Designing a helical minibinder against an archaeal DUF5658 protein

The binder covers a largely helical surface, with some adjoining loops, on a DUF5658 domain-containing protein from Archaea. Nonpolar side chains mix here with polar and charged ones.

The target sequence, which may be one domain of the protein: MGLEDFIEARKDFIKDNKNLFIFLCAATALDAVTTYIGVKIVGIDSELYAPARGAFEIFGPEIGVFGLSAAYIYASAALAGNIERFTGFSSRVAGTIFAIPKAIGAAANTVTLATAVYTIYNAGLTLPQILEYLAK

The starting binder, with 70 residues: KEKVEKKMEKLKKSYKSVVSAIESAVEKALSSGDFFERFLALVYGRDIFNFARAIYFFQLSEILKEEKEE

Backbone model:
Amino acid sequence: MGLEDFIEARKDFIKDNKNLFIFLCAATALDAVTTYIGVKIVGIDSELYAPARGAFEIFGPEIGVFGLSAAYIYASAALAGNIERFTGFSSRVAGTIFAIPKAIGAAANTVTLATAVYTIYNAGLTLPQILEYLAK
Amino acid sequence: KEKVEKKMEKLKKSYKSVVSAIESAVEKALSSGDFFERFLALVYGRDIFNFARAIYFFQLSEILKEEKEE
């Protein structure tokens, strides 16, 4: 197995699963942007998942959030393509397994932020009260 | 109005307890000897936190919307 074969399997995934790859990229980007908004408002403690919070501490929020997101997109496509090449397991199924958590994260983060804005403007909650729900 | 504040405090306490439980479960799964448990915790673990948070913010908005309508 050569490096060229590994790179080609990723390219094959993207060619064979163009719409899924676009969805993966969009979901990952939205998840990243909504995470970044939370981190800039609240600080790193808005990230409840310890491994990601640790990366934000080490690399800073910009590199941590967007760097991990770019790495996730690359690794997901590469793994899905290589899984099919070496095992025959559908790269569409594998790619979907990797995309779903980003879609869930993007949707969840969007609901959280939209709800937070709603409660501030319509219910008179103070920012400190909302921060207790956003941060660990 | 006082009842709303009590509902919000109860919700906050429940939410913080759930987040702590998720943290413990995810940390345990990330340290598991089972590759499948580690994989699920790495790829989906973050979502469990974010989904729980979204549910509790939605519940908060429902409490506040209900009170405002009455």
């Amino acid at each position: 197995m050569g490096l060229e074969d590994f790179i080609e399997a990723r390219k094959d995934f993207i060619k064979d699963n163009k719409n899924l790859f676009i969805f993966l990229c969009a979901a990952t980007a939205l998840d990243a942007v909504t995470t970044y908004i939370g981190v800039k408002i609240v600080g790193i403690d808005s990230e409840l998942y310890a491994p990601a919070r640790g990366a934000f501490e080490i690399f800073g929020p910009e590199i941590g959030v967007f760097g991990l997101s770019a790495a996730y997109i690359y690794a997901s496509a590469a793994l899905a393509g290589n899984i099919e090449r070496f095992t025959g397991f559908s790269s569409r199924v594998a790619g979907t397994i990797f995309a779903i958590p980003k879609a869930i994260g993007a949707a969840a983060n969007t609901v959280t932020l939209a709800t937070a804005v709603y409660t501030i403007y319509n219910a008179g909650l103070t920012l400190p009260q909302i921060l207790e729900y956003l941060a660990k | 109005k006082e009842k709303v504040e009590k509902k919000m405090e109860k919700l906050k306490k429940s939410y913080k307890s759930v987040v702590s439980a998720i943290e413990s479960a995810v940390e345990k799964a990330l340290s598991s000897g089972d590759f499948f448990e580690r994989f699920l915790a790495l790829v989906y673990g973050r979502d469990i936190f974010n989904f729980a948070r979204a549910i509790y913010f939605f519940q908060l908005s429902e409490i506040l919307k209900e009170e405002k309508e009455e």

Every structure and every effect on binding described here comes from computation, not experiment. Each step applies several changes to the baseline, the best design so far. Changed residues always belong to the binder, which meets the target with two helices.

1. The Asn50Gln, Phe57Met, Phe58Ile mutant is predicted to bind more tightly than the starting design. All three positions lie in helix 2. Asn50 only grazes the target, whereas the longer Gln hydrogen-bonds to target Asp31, Asn109 and the Gly105 backbone. Met57 keeps most of the old ring's packing, including target Thr112, Thr115 and Ala116, and Ile58 picks up target Val111. The new hydrogen bonds are a plausible source of the gain, though no change is tested alone. This design becomes the baseline.

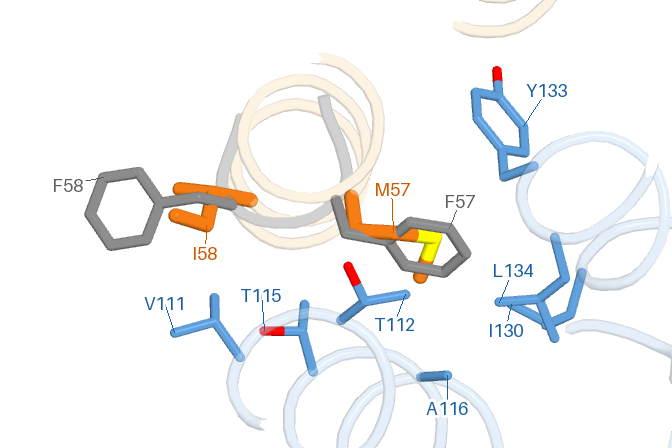
Phe57Met and Phe58Ile, with old side chains gray, new ones orange, and target residues, including Val111, Thr112 and Thr115, blue. Throughout, dashed lines are the polar contacts of just the one model drawn; the text counts only contacts that most of the models share.

2. The Lys12Ile, Leu42Asp, Met57Phe form performs worse than the baseline in the prediction. In helix 1, Ile12 trades contact with target Glu132 for packing on Tyr133 and Lys136, while binder Leu11 and Tyr15 lose hold of that tyrosine. The restored Phe57 reaches target Leu131 and Leu134 but leaves Thr115 and Tyr133. Position 42 makes little contact either way. The baseline stays.

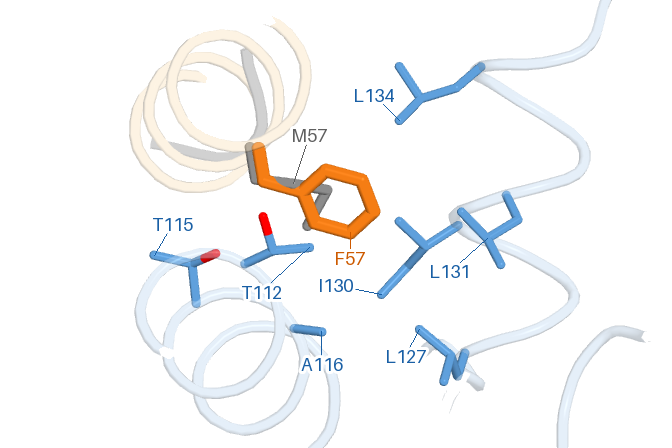
Met57Phe beside target Thr112, Thr115, Ala116, Ile130 and Leu134.

3. Substituting Leu11Tyr, Val43Leu, Arg46Glu and Phe51Tyr gives a design predicted to rank far below the baseline. Arg46, in helix 2, forms salt bridges with target Asp31 and Glu47 and a hydrogen bond with Thr35. Glu loses all three and puts a negative charge beside Glu47, which probably explains much of the fall. Tyr11 also loosens the packing on target Tyr133, while Leu43 adds contact with Tyr72. The set is dropped.

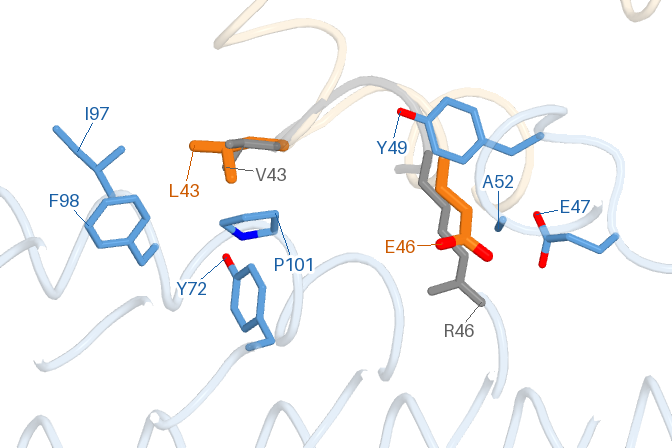
Arg46Glu and Val43Leu near target Glu47, Tyr49, Tyr72 and Phe98.

4. The Met8Ile, Tyr15Leu, Tyr44Gln, Ile58Gln mutant is expected to bind much less tightly than the baseline. Tyr44, in helix 2, lies against target Ile97, Ile100 and Pro101 and hydrogen-bonds to the Ile97 backbone. Gln retains only Pro101. In helix 1, Leu15 loses both the packing and the backbone hydrogen bond that Tyr makes with target Tyr133. Either lost ring could be costly, and nothing is carried forward.

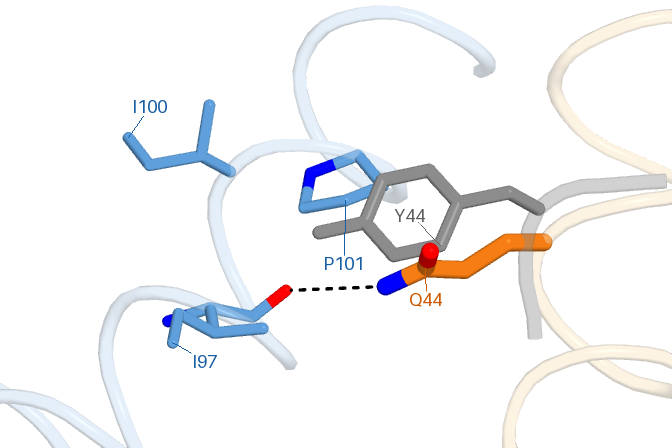
Tyr44Gln with target Ile97, Ile100 and Pro101.

5. The Val26Leu, Asp47Trp, Met57Tyr form is modelled as performing worse than the baseline. Leu26 still meets target Tyr49, and Trp47 meets Pro101 and Ile104 as Asp does, so the extra bulk finds no new partners. Tyr57 gains target Leu134 but gives up Ile130 and Tyr133. Together with step 2, this suggests that flexible Met fits this spot better than a ring, although other changes accompany both. The baseline holds.

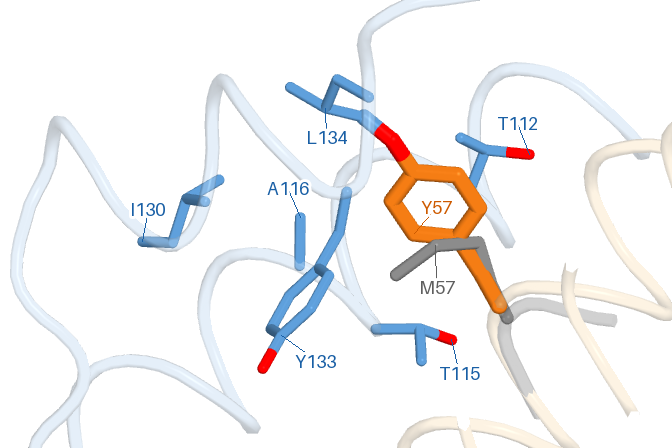
Met57Tyr among target Thr112, Thr115, Ile130, Tyr133 and Leu134.

6. With Leu11Ala, Lys12Ile and Ala54Gly, the predicted standing is below the baseline. Ala11 no longer reaches target Tyr133, and Ile12 again leaves Glu132. Ala54, in helix 2, rests its methyl group on target Ala108 and Val111. Gly removes that packing and generally makes a helix less stable. These changes are discarded.

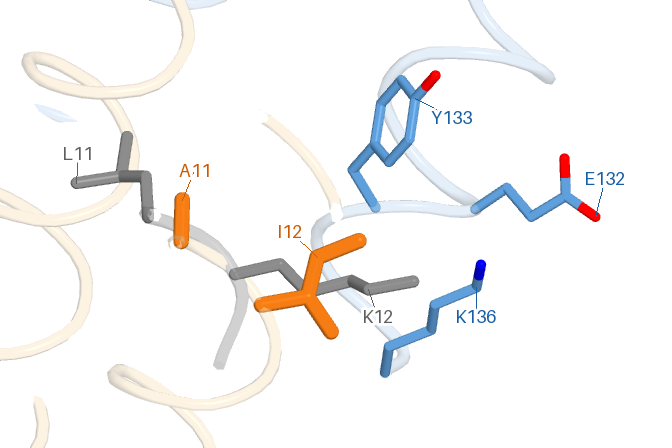
Lys12Ile and Leu11Ala near target Glu132, Tyr133 and Lys136.

7. The Lys12Asn, Lys16Leu, Leu30Met, Ala54Pro mutant is predicted to bind far more weakly than the baseline. It cannot be placed reliably on the target, so its contacts are unknown. Proline lacks the amide hydrogen needed for helical hydrogen bonding, and may distort helix 2 where Ala54 lies close against the target. The baseline is unchanged.

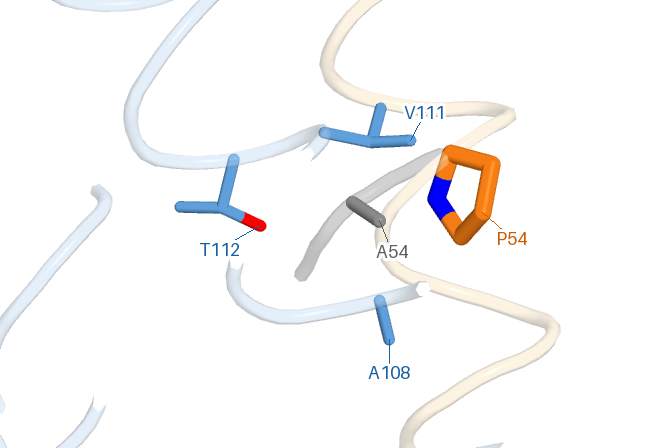
Ala54Pro, laid onto the earlier design's pose, beside target Ala108, Val111 and Thr112.

8. The Lys12Asn, Tyr15Trp, Phe49Ser, Ala54Leu form fares far worse than the baseline in the calculation. Phe49, in helix 2, covers target loop residues Leu48 and Tyr49, but Ser keeps only Leu48. Leu54 loses target Ala108 and the backbone hydrogen bond to Thr112, perhaps because its bulk holds the helix away. Asn12 and Trp15 both give up hydrogen bonds to target Tyr133. None is kept.

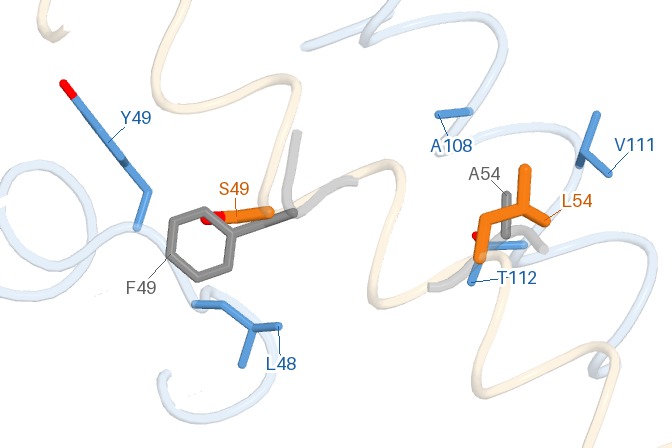
Ala54Leu and Phe49Ser with target Leu48, Tyr49, Ala108, Val111 and Thr112.

9. The set Leu30Phe, Tyr44Lys, Arg53Ser has a predicted rank far beneath the baseline. No trustworthy binding position emerges, so we can reason only from what is removed. In the baseline, Arg53 in helix 2 hydrogen-bonds to the backbones of target Ser46 and Leu134, a span that short Ser is unlikely to bridge. The Tyr44 ring is also gone, and Phe replaces the Leu that rests on target Pro51. The baseline remains.

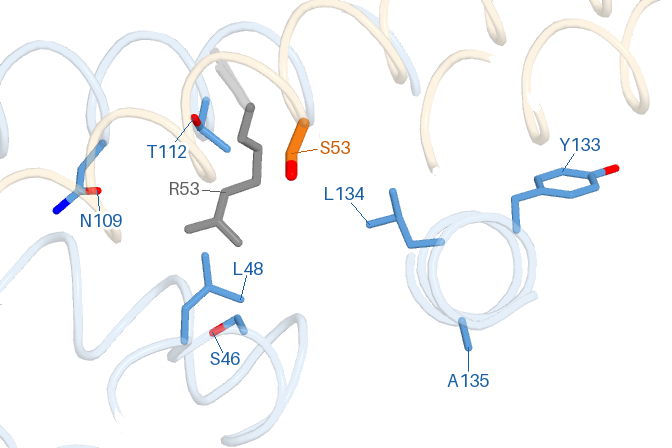
Arg53Ser amid target Ser46, Leu48, Thr112 and Leu134.

10. The Met8Ile, Asp47Pro, Lys65Ile, Lys68His mutant should, by prediction, bind more tightly than the baseline. Near the end of helix 2, Lys65 has no lasting contact, but Ile packs against target Tyr118 and Asn122. His68 packs on target Ala123 and hydrogen-bonds to its backbone, replacing a bond to Asn122. Pro47 keeps target Pro101 and Ile104 while removing a charge from that nonpolar patch, so proline is evidently tolerated at this point in the helix. Ile8 packs on target Tyr133. The credit cannot be divided, and all four changes enter the new baseline.

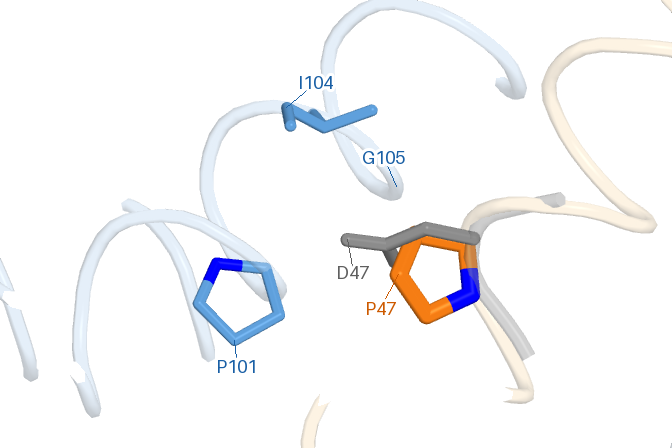
Asp47Pro beside target Pro101, Ile104 and Gly105.

11. The Val43Ile, Tyr44Lys, Gln50Ala form is computed to perform far worse than this new baseline. Ile43 keeps target Phe98, but Lys44 makes no stable contact. Ala50 has no side-chain amide, so the hydrogen bonds to target Asp31, Asn109 and Gly105 vanish. Two likely anchors go at once, and the set is rejected.

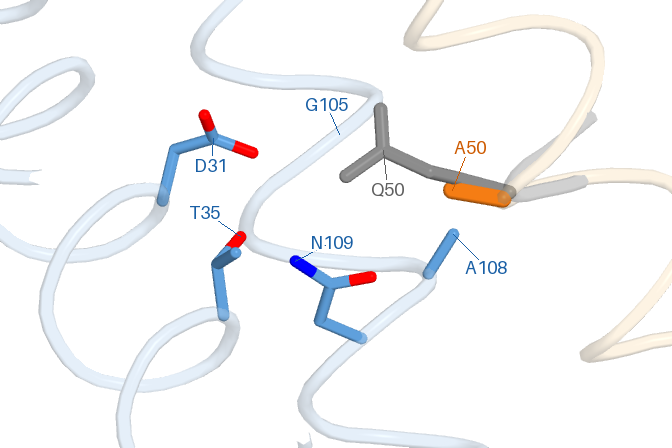
Gln50Ala facing target Asp31, Gly105 and Asn109.

12. Introducing Tyr44Val, Phe49Ile, Ser61Thr and Leu64Met leaves the design far behind the baseline in predicted binding. Val44 is nonpolar yet loses the patch around target Ile97, suggesting that reach matters as well as hydrophobicity. Ile49 loses target Tyr49, and Met64 loses Tyr133. Thr61 keeps the hydrogen bond to target Thr119 and adds packing on Tyr118, so it looks the least likely cause. The baseline stands.

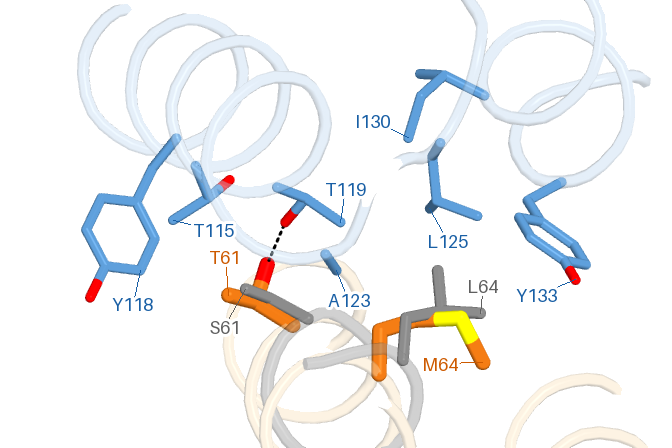
Leu64Met and Ser61Thr near target Tyr118, Thr119, Leu125 and Tyr133.

13. The Lys12Arg, Ser14Ala, Lys16Leu mutant is expected to bind about as well as the baseline. All three changes lie in helix 1. Arg12 moves a hydrogen bond from the backbone of target Glu132 to that of Tyr133, and Leu16 takes over packing on Lys136 from position 12. Position 14 has no steady partner either way. The exchanges appear to balance, and the baseline is retained.

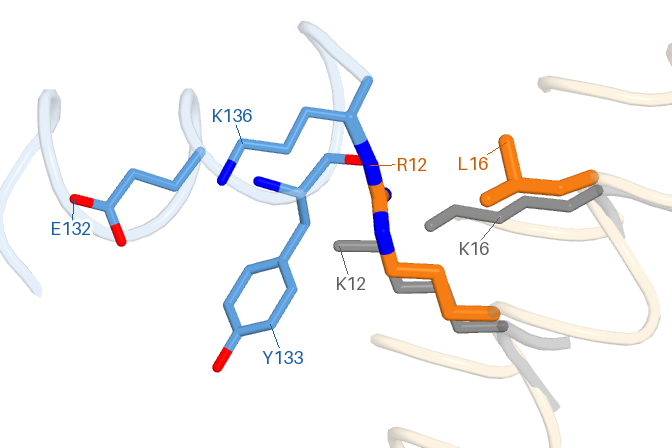
Lys12Arg and Lys16Leu beside target Glu132, Tyr133 and Lys136.

14. The Lys12Arg, Lys16Leu, Glu69Asn form performs roughly on a par with the baseline in the model. Arg12 now bonds to the backbones of target Tyr133 and Ala135, while Leu16 only brushes Lys136 and Asn69, at the tip of helix 2, only brushes Asn122. This edge of the interface seems to accept more than one arrangement. The baseline again stays.

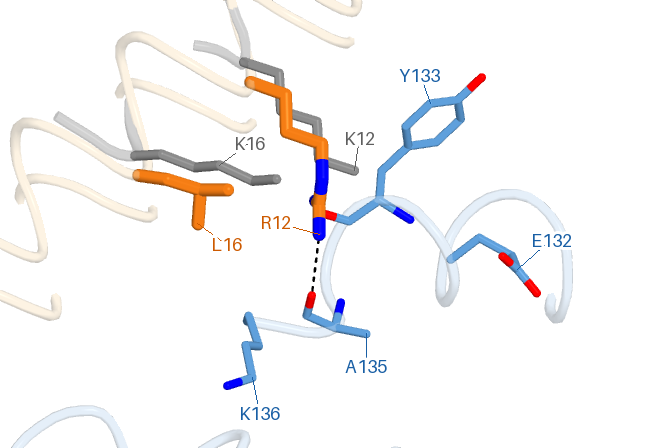
Lys12Arg and Lys16Leu with target Glu132, Tyr133, Ala135 and Lys136.

15. The combination Phe49Leu, Ala54Asp, Leu60Tyr, Leu64Asn is predicted to fall far short of the baseline. Its position on the target is uncertain. Asp54 would press a charge against target Ala108 and Val111, and Asn64 would put a polar group where Leu packs on Thr119, Leu125 and Tyr133. Both are plausible penalties, and the set is abandoned.

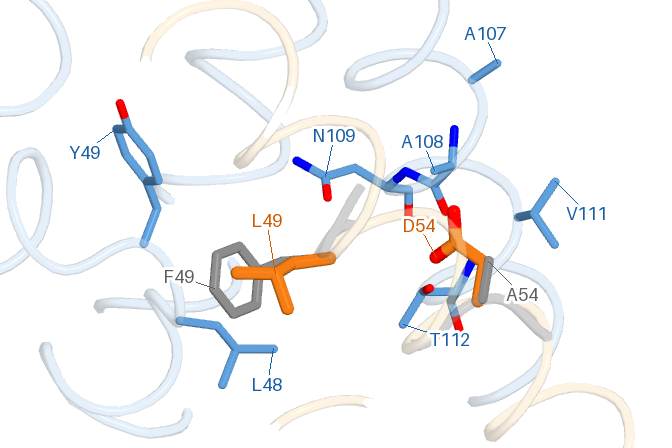
Ala54Asp and Phe49Leu, laid onto the earlier design's pose, near target Leu48, Tyr49, Ala108 and Val111.

16. The Val26Leu, Tyr44Gln, Phe49Ile mutant is predicted to bind less tightly than the baseline. Leu26 adds target Pro51, and Ile49 this time keeps both Leu48 and Tyr49. Gln44, however, loses all steady contact, and binder Phe39 and Val43 slip off target Ile97 and Phe98. The missing tyrosine is the likeliest cause. The baseline is kept.

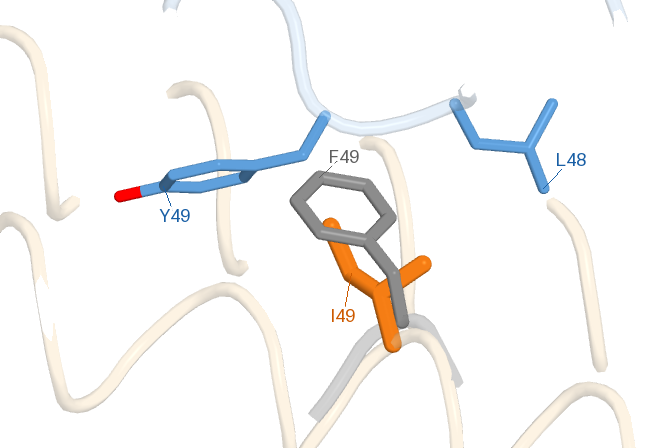
Phe49Ile against target Leu48 and Tyr49.

17. The Ile8Phe, Val43Tyr, Arg46Trp, Arg53Trp form does far worse than the baseline in the prediction. The rings find extra packing partners, with Trp46 reaching target Ala52, Phe56 and Leu68. Yet position 46 loses both salt bridges, and position 53 loses its hydrogen bonds to target Ser46 and Asn109. Added nonpolar contact apparently cannot replace these polar links. The changes are set aside.

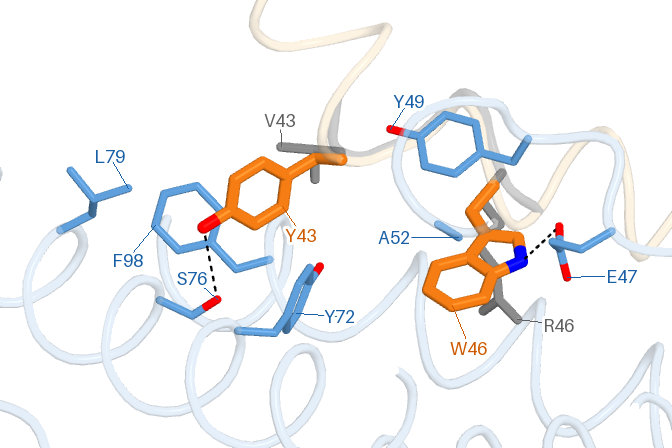
Arg46Trp and Val43Tyr among target Glu47, Tyr49, Ala52, Tyr72 and Phe98.

18. With Lys12Asn, Glu23Leu, Phe51Tyr and Ile58Asn, the predicted standing is far below the baseline. Polar Asn58 largely lets go of target Val111, and binder Tyr56 loses its contacts with target Tyr133 and Leu134. Asn12 bonds to the backbone of target Tyr133 instead of Glu132, while positions 23 and 51 make little contact before or after. These modest shifts do not fully explain so large a drop. The baseline stays.

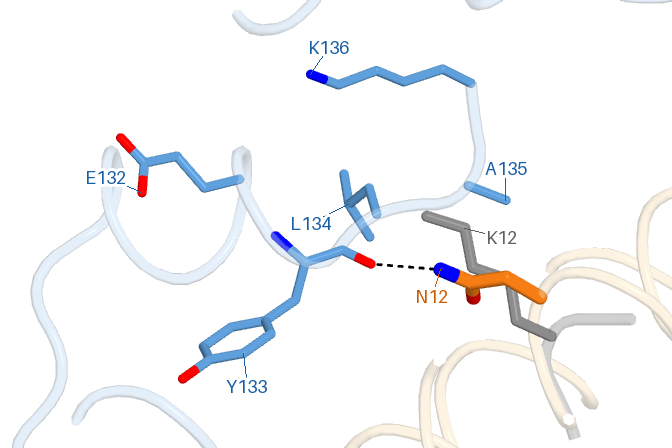
Lys12Asn near target Glu132, Tyr133, Ala135 and Lys136.

The best design overall comes from step 10 and carries Met8Ile, Asp47Pro, Asn50Gln, Phe57Met, Phe58Ile, Lys65Ile and Lys68His. It is predicted to bind far better than the starting design, with a confidently modelled interface.

Its sequence: KEKVEKKIEKLKKSYKSVVSAIESAVEKALSSGDFFERFLALVYGRPIFQFARAIYMIQLSEILIEEHEE

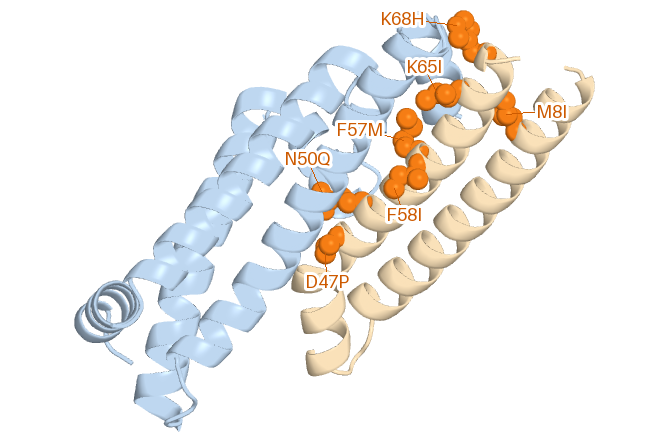
The whole final complex, with the target pale blue, the binder pale orange, and side chains that differ from the start as orange spheres.

What does this target want? The predictions favor a binder whose second helix carries the interface, with long polar side chains at its center: Arg46 for target Asp31 and Glu47, Gln50 for Asp31, Gly105 and Asn109, and Arg53 for Ser46 and Asn109. Around these they favor fitted packing: Tyr44 on target Ile97, Ile100 and Pro101, Phe49 on Leu48 and Tyr49, small Ala54 on Ala108 and Val111, flexible Met57 on Thr112 and Ala116, and nonpolar Ile58, Leu64 and Ile65 along the stretch from Val111 to Leu125. Helix 1 has some latitude, with Lys or Arg serving at position 12.

The predictions disfavor replacing Tyr44 or either central arginine, shortening Gln50, putting Gly, Pro, Leu or Asp at 54, a ring at 57, and polar side chains at 58 or 64. Since every change is tested in company, these preferences are inferences, firmest where the pattern recurs, as at positions 44 and 54.